Designing a minibinder for a Eubacteriales gas vesicle protein

Target, a gas vesicle protein from Eubacteriales: MGVVDVVRATEDFFRVVLNKDTSVIAVVPTEDGWNVRAEVIEDIEYLRERAKDDVVALYEVRLDRLLNILGFDRIDMRERDDFGSKG

Starting binder: MEAIKLFKEIIELFNKIRKKAGYTSKIEYEPPDGEQYHPALGFLRYTFNNLMGKNDKIKEKFRKDPDLKEDLKELKKLLEKFEEEIEKLQ

Co-folded model of the target and the binder:
Amino acid sequence: MGVVDVVRATEDFFRVVLNKDTSVIAVVPTEDGWNVRAEVIEDIEYLRERAKDDVVALYEVRLDRLLNILGFDRIDMRERDDFGSKG
Amino acid sequence: MEAIKLFKEIIELFNKIRKKAGYTSKIEYEPPDGEQYHPALGFLRYTFNNLMGKNDKIKEKFRKDPDLKEDLKELKKLLEKFEEEIEKLQ
Repeated sequence: MGVVDVVRATEDFFRVVLNKDTSVIAVVPTEDGWNVRAEVIEDIEYLRERAKDDVVALYEVRLDRLLNILGFDRIDMRERDDFGSKG
Repeated sequence: MEAIKLFKEIIELFNKIRKKAGYTSKIEYEPPDGEQYHPALGFLRYTFNNLMGKNDKIKEKFRKDPDLKEDLKELKKLLEKFEEEIEKLQ
């Protein structure tokens, strides 16, 4: 069971639960499965229409060795400053 | 507050059912706040829909064990109550 399977399970989970695409940025093995870090860029069309910074949510997702999702938490949320600071 | 109590009850019941059915892992999910209530409901429904999986032994346990059947009915009721409670917070 490889990293590609872990990434795919995480992406499928986010599409079902949040109806959003995600970018997996880290896969860390644990004693009983994996911790995965994934980023979700919030509603880009809404933000671009209002000339606001993109909002990036960072999640940590826990999977067991059978790829069941055991939980997920939003561990960071930030605006990217490059778009808003020139206003 | 009622939504958080329901969430905790749901997680506990999920893990009780999963242990009885033969799962060795536990769901570990922190109670939601703010706009995380709807993602939490989605997670809980995803977990409910995948509870039996593709394992014939697990499916058979749900068919044969009346306590598991009653636990499933309670779980579904709690999920419906959780949805009602988070809709009040809108």

All structures and outcomes here are computed predictions, and none has been measured.

1. Problem: The starting binder, our current lead, takes T to K at loop position 24 and G to R at position 42 in helix 2. Is this predicted to enhance affinity, reduce it, or neither? Solution: Reduce it. Neither residue at 24 holds the target. R42 rests against target V17, which glycine only grazed, but binder Q36, P39 and F43 lose contact with target R74, F72 and L70, respectively.

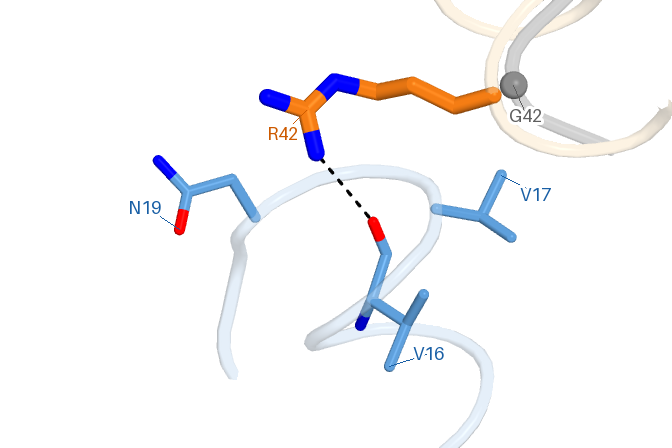
G to R at position 42 near target V16, V17 and N19, with the old side chain gray, the new one orange and target residues blue. Only one of the repeated predictions is pictured each time, with dashes for its possible hydrogen bonds; the text counts only contacts that most of the models share.

2. Problem: With Y to E at loop position 29 and F to V at position 43 in helix 2, would the modelled binder lose grip? Solution: Yes, severely, with no reliable pose remaining. Y29 lay against target G71 and F72, and F43 against F13 and I69 through F72. Removing both rings probably strips this hydrophobic patch of its cover.

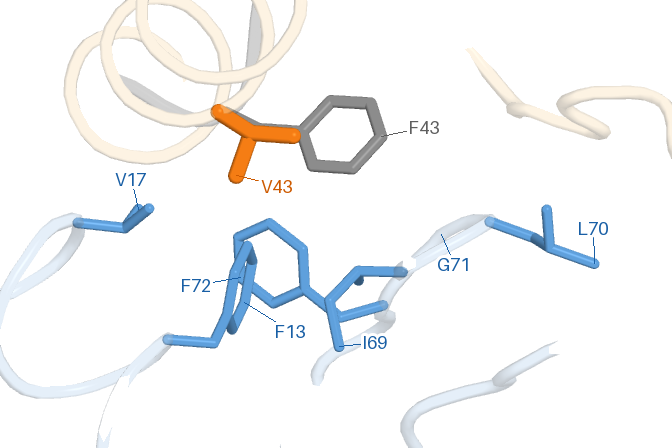
F to V at position 43, overlaid on the earlier pose, with target F13, V17 and I69 through F72.

3. Problem: Can Y to F at position 29, with Q to K at position 36 in helix 2, out-bind the current lead in the model? Solution: No, it ties. F29 keeps target F72 but leaves G71, while K36 gives up glutamine's contact with target R74. The tyrosine hydroxyl seems dispensable.

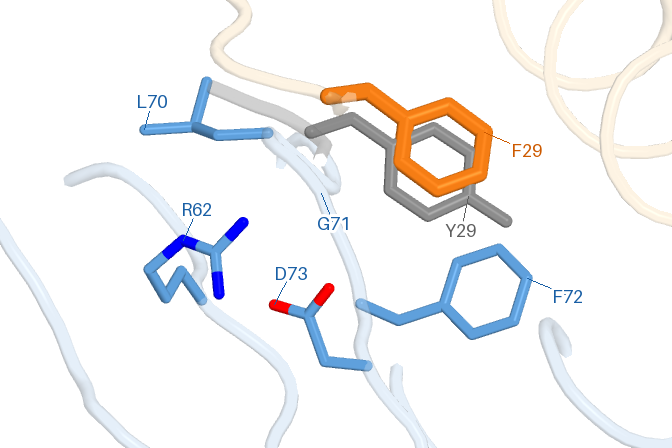
Y to F at position 29, with target G71, F72 and D73.

4. Problem: Do R to N at position 18 in helix 1 and Y to V at position 29 tighten or loosen the computed complex? Solution: Neither. N18 loses arginine's faint contact with target D64, N68 and L70, and binder Y46 gains target I69. V29 still reaches target F72, suggesting that a ring is unnecessary there.

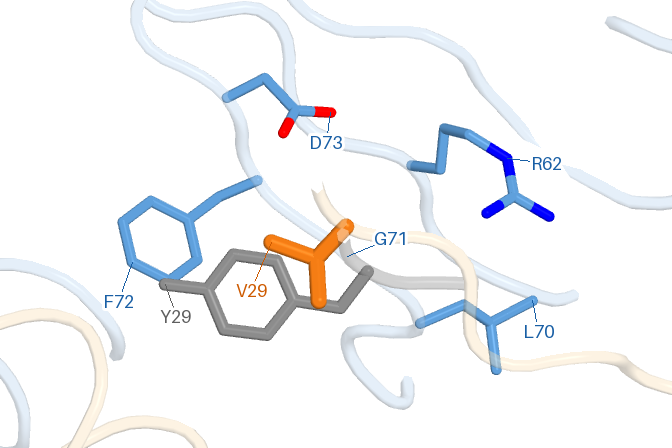
Y to V at position 29, with target L70, G71 and F72.

5. Problem: Classify G to R at position 42, alone, by its predicted effect on affinity. Solution: Affinity-reducing. R42 lies against target V17 and hydrogen bonds to its backbone, while binder P39 loses target F72. A charge may be unwelcome beside this nonpolar stretch of target helix, which could also explain trial 1.

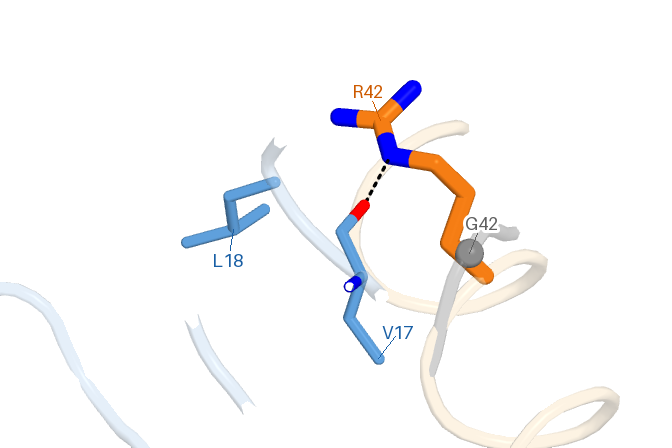
G to R at position 42, with target V17 and L18.

6. Problem: Would Y to F at position 29 and Q to E at position 36 cost the binder predicted grip? Solution: No, it stays about the same. F29 retains target G71 and F72, and E36 forms a salt bridge with target R74. With trial 3, this suggests that the charge at 36 matters little.

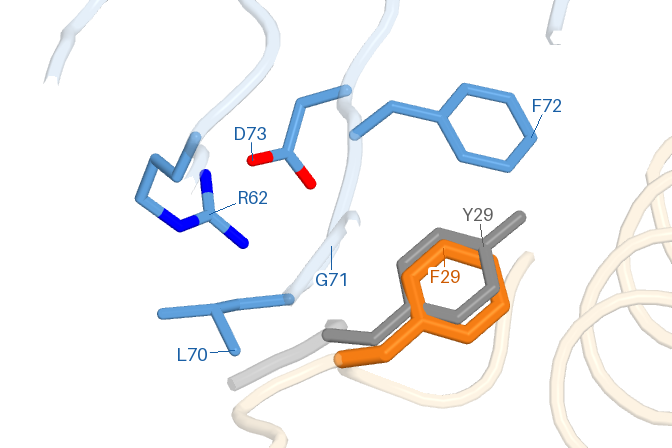
Y to F at position 29, with target R62, G71 and F72.

7. Problem: Is a variant with S to G at position 25 and I to M at position 27, both in a loop, predicted to out-bind the current lead? Solution: Yes, and it becomes the current lead. G25 gives up serine's hydrogen bond to target D64, but M27 settles against target L70, which isoleucine only brushed. Binder Y23 gains target L66, T24 hydrogen bonds to the target D32 backbone, and Y46 to target D12, although Q36 and P39 lose contacts. Flexible glycine and methionine may let the loop seat better, but their contributions cannot be separated.

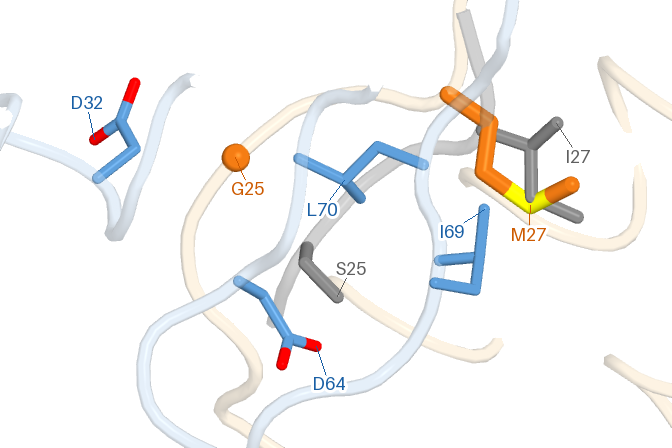
S to G at position 25 and I to M at position 27, with target D32, D64 and L70.

8. Problem: In the model, do Y to L at position 29 and P to T at position 39 in helix 2 tighten or loosen the complex? Solution: They tighten it, and both are carried forward. L29 keeps tyrosine's contact with target F72. Where proline only skimmed target V17 and L18, T39 nestles against L18 and F72. Better coverage of this nonpolar surface may explain the pair's gain.

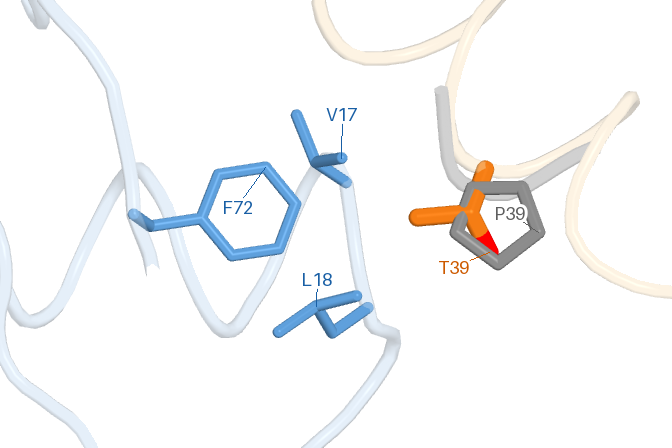
P to T at position 39, with target V17, L18 and F72.

9. Problem: How should G to H at position 25, with F to L at position 43, be classed for predicted affinity? Solution: Strongly affinity-reducing, with no dependable pose. Histidine adds bulk near target D32 and L70, and leucine may not span the patch from target F13 to F72 as the ring did. Either could be responsible.

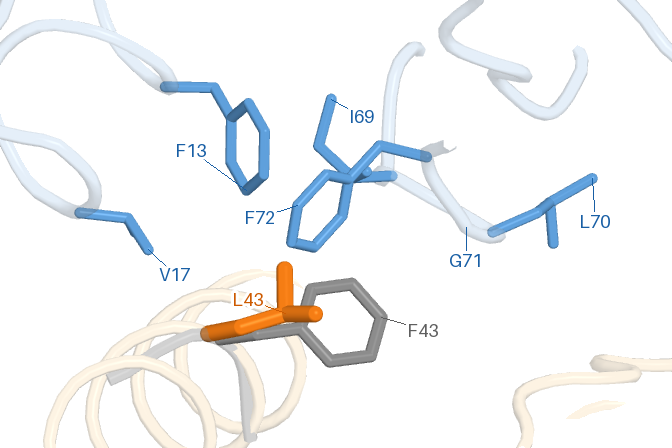
F to L at position 43, overlaid on the earlier pose, with target F13, I69, L70 and F72.

10. Problem: With G to A at position 42 and I to S at position 58 in helix 3, would the modelled grip loosen? Solution: No, it holds about level. A42 makes fuller contact with target V17, while S58 loses a marginal touch on target L66. Binder T39, F43 and N55 also shed contacts, perhaps offsetting any gain.

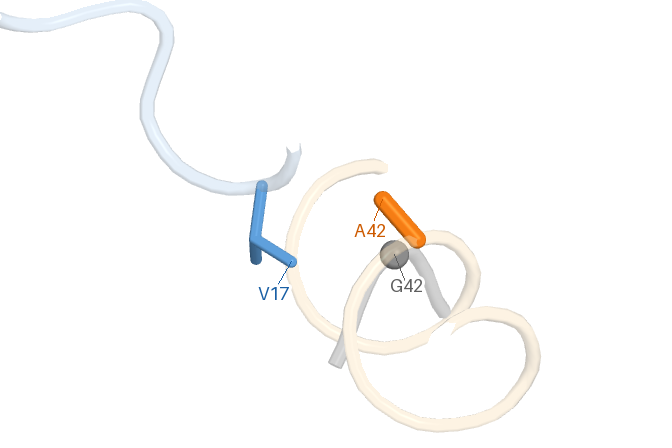
G to A at position 42, with target V17.

11. Problem: Can F to H at position 43 and I to A at position 58 beat the current lead's predicted binding? Solution: No, they fall short. H43 keeps target F13 and F72 and hydrogen bonds to the I69 backbone, but leaves L70 and G71. Binder L29 and T39 slip off target F72, and A58 makes no lasting contact. Since a small residue at 58 was tolerated in trial 10, the polar ring is the likelier cause.

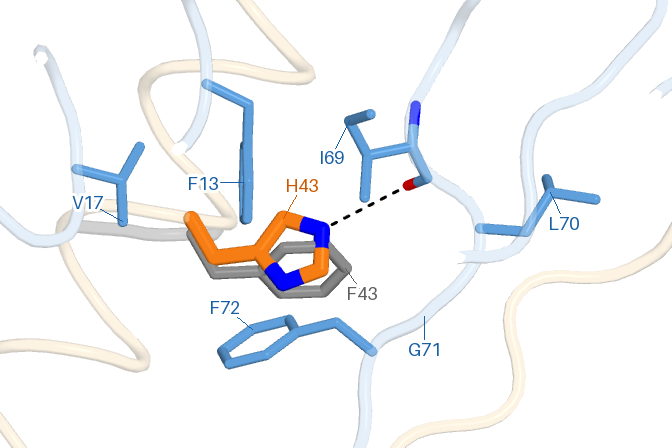
F to H at position 43, with target F13 and I69 through F72.

12. Problem: Is the computed complex tighter or looser with L to R at position 29 and K to Y at loop position 54? Solution: Looser. R29 stays against target F72 and adds a hydrogen bond to its backbone, while neither residue at 54 engages the target. The contacts do not explain the loss.

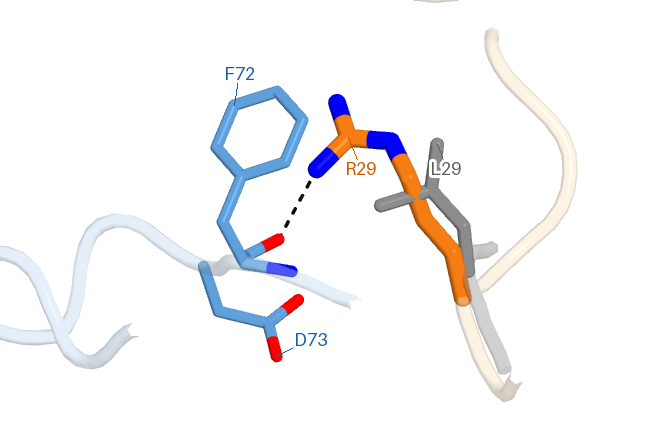
L to R at position 29, with target F72 and D73.

13. Problem: Classify the predicted effect on affinity of E to R at loop position 28 with G to L at position 42. Solution: Neutral. R28 brings a like charge near target R62, but its backbone keeps the hydrogen bonds to R62 and L70. L42 rests against target V17, and binder T39 loses target F72. Bulk alone therefore seems not to explain the penalty for arginine at 42.

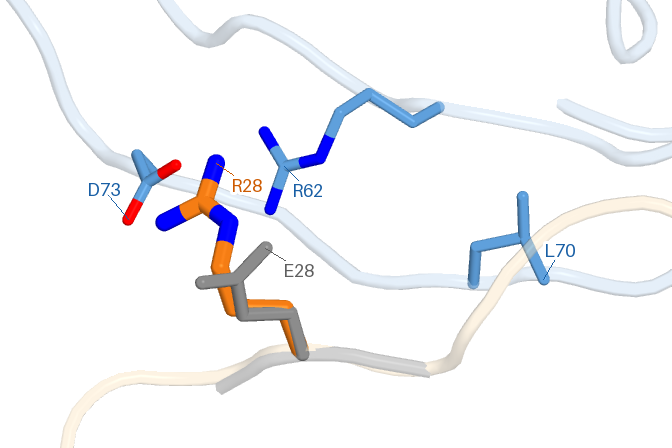
E to R at position 28, with target R62, L70 and D73.

14. Problem: Would T to N at position 47 in helix 2 weaken the predicted grip? Solution: No, it tightens, making this the current lead. Threonine only grazed target I69, whereas asparagine hydrogen bonds to its backbone. Its longer reach probably lets the amide pin this target loop beside binder F43.

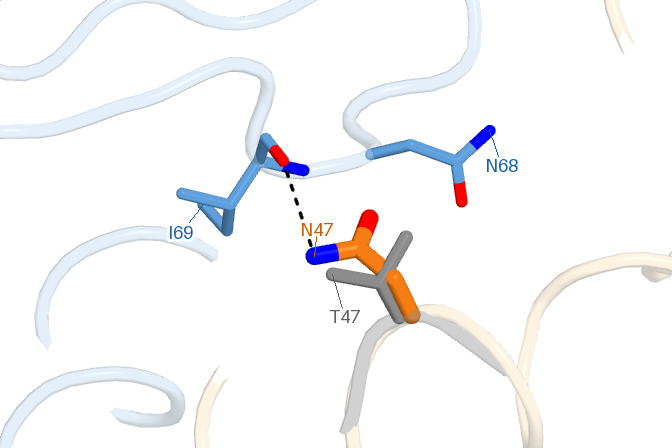
T to N at position 47, with target N68 and I69.

15. Problem: In the model, can Y to W at loop position 23 and G to R at position 25 out-bind the current lead? Solution: No, they do worse. W23 keeps tyrosine's contact with target L66. R25 reaches far beyond glycine, forming a salt bridge with target D32 and hydrogen bonds to N35 and the W34 and L63 backbones. However, binder T24 loses its backbone-directed bonds to target D32 and R65, so arginine may be displacing a more useful anchor.

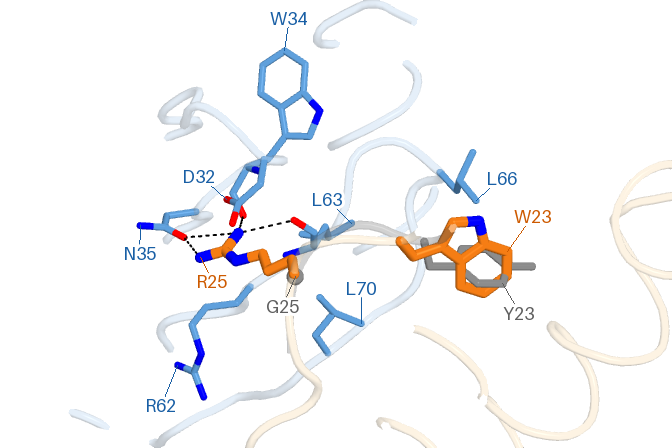
G to R at position 25 and Y to W at position 23, with target D32, W34, N35, L63 and L66.

16. Problem: Do T to W at position 24 and N to L at position 47 tighten or loosen the modelled complex? Solution: They loosen it greatly, leaving no trustworthy pose. T24 bonded to the target backbone at D32 and R65, and N47 at I69. Tryptophan may be too large to substitute, and leucine's side chain cannot hydrogen bond.

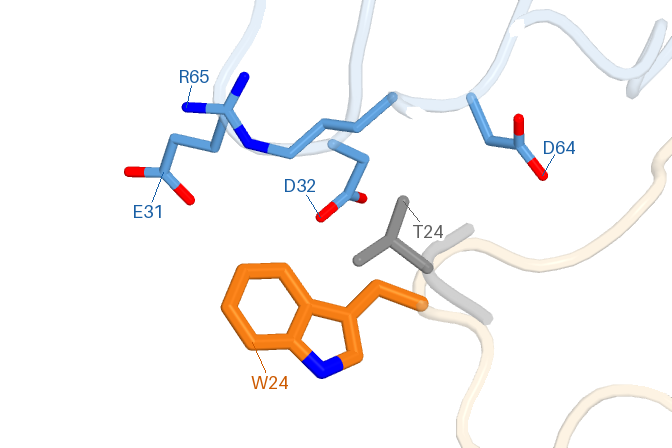
T to W at position 24, with target E31, D32, D64 and R65.

17. Problem: Are E to M at position 28 and N to D at loop position 55 predicted to enhance affinity, reduce it, or neither? Solution: Neither. M28 keeps the hydrogen bonds to target R62 and L70, which need only its backbone. D55 sits closer against target L66 than asparagine did, without evident benefit.

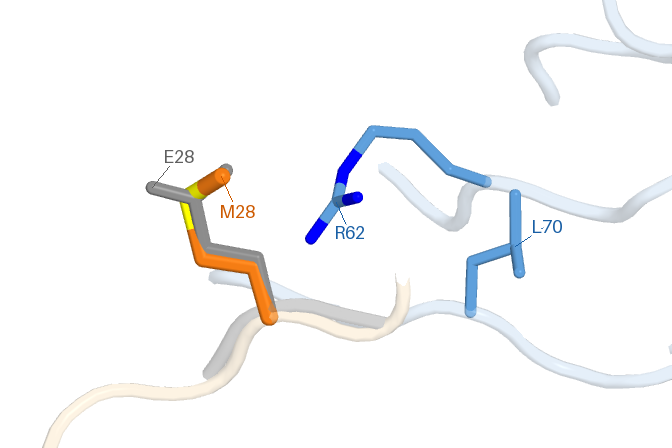
E to M at position 28, with target R62 and L70.

18. Problem: With L to F at position 29 and N to Q at position 55, would the binder lose predicted grip? Solution: Yes. F29 meets target F72 as leucine did, and Q55 loses only a faint touch on target L66. These contacts leave the decline unexplained.

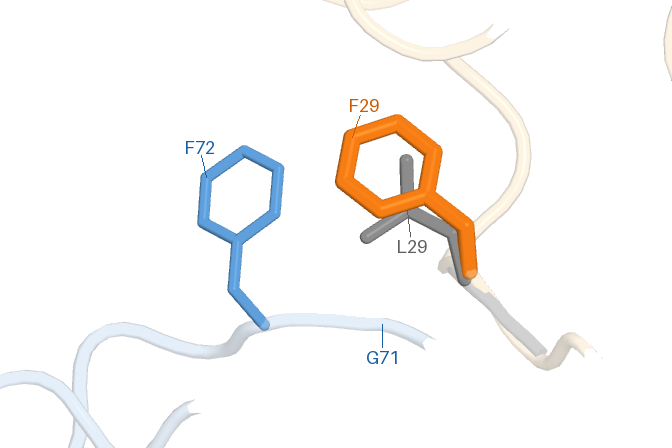
L to F at position 29, with target G71 and F72.

The best design is the lead from trial 14, which carries G25, M27, L29, T39 and N47. It has a confidently modelled interface and is predicted to bind far better than the start.

Final binder: MEAIKLFKEIIELFNKIRKKAGYTGKMELEPPDGEQYHTALGFLRYNFNNLMGKNDKIKEKFRKDPDLKEDLKELKKLLEKFEEEIEKLQ

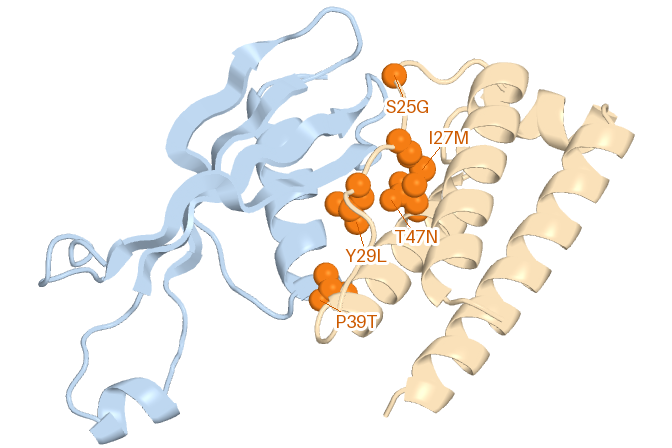
The final complex, with the target pale blue, the binder pale orange and side chains that differ from the start as orange spheres.

The predictions favor a binder that covers the target's hydrophobic patch between helix and strand. At its center is binder F43, against target F13 and I69 through F72; every variant replacing it fares worse, though always alongside a second change. Binder Y46 covers target F13, V16, V17 and I69 and hydrogen bonds to D12. Around them, the model favors methionine at 27 for target L70, leucine at 29 for F72, threonine at 39 for L18 and F72, and tyrosine at 23 for L66.

At the edges, the predictions favor compact polar side chains that bond to the target backbone: binder T24 to D32 and R65, and N47 to I69. Position 28 works through its own backbone and tolerates varied side chains, while binder R18 ends up in a salt bridge with target D64. The predictions argue against arginine at 42 and, less directly, against bulk at 24 or 25, charge at 29, and smaller or polar residues at 43. Added contacts alone do not guarantee better predicted binding, especially when they displace existing ones.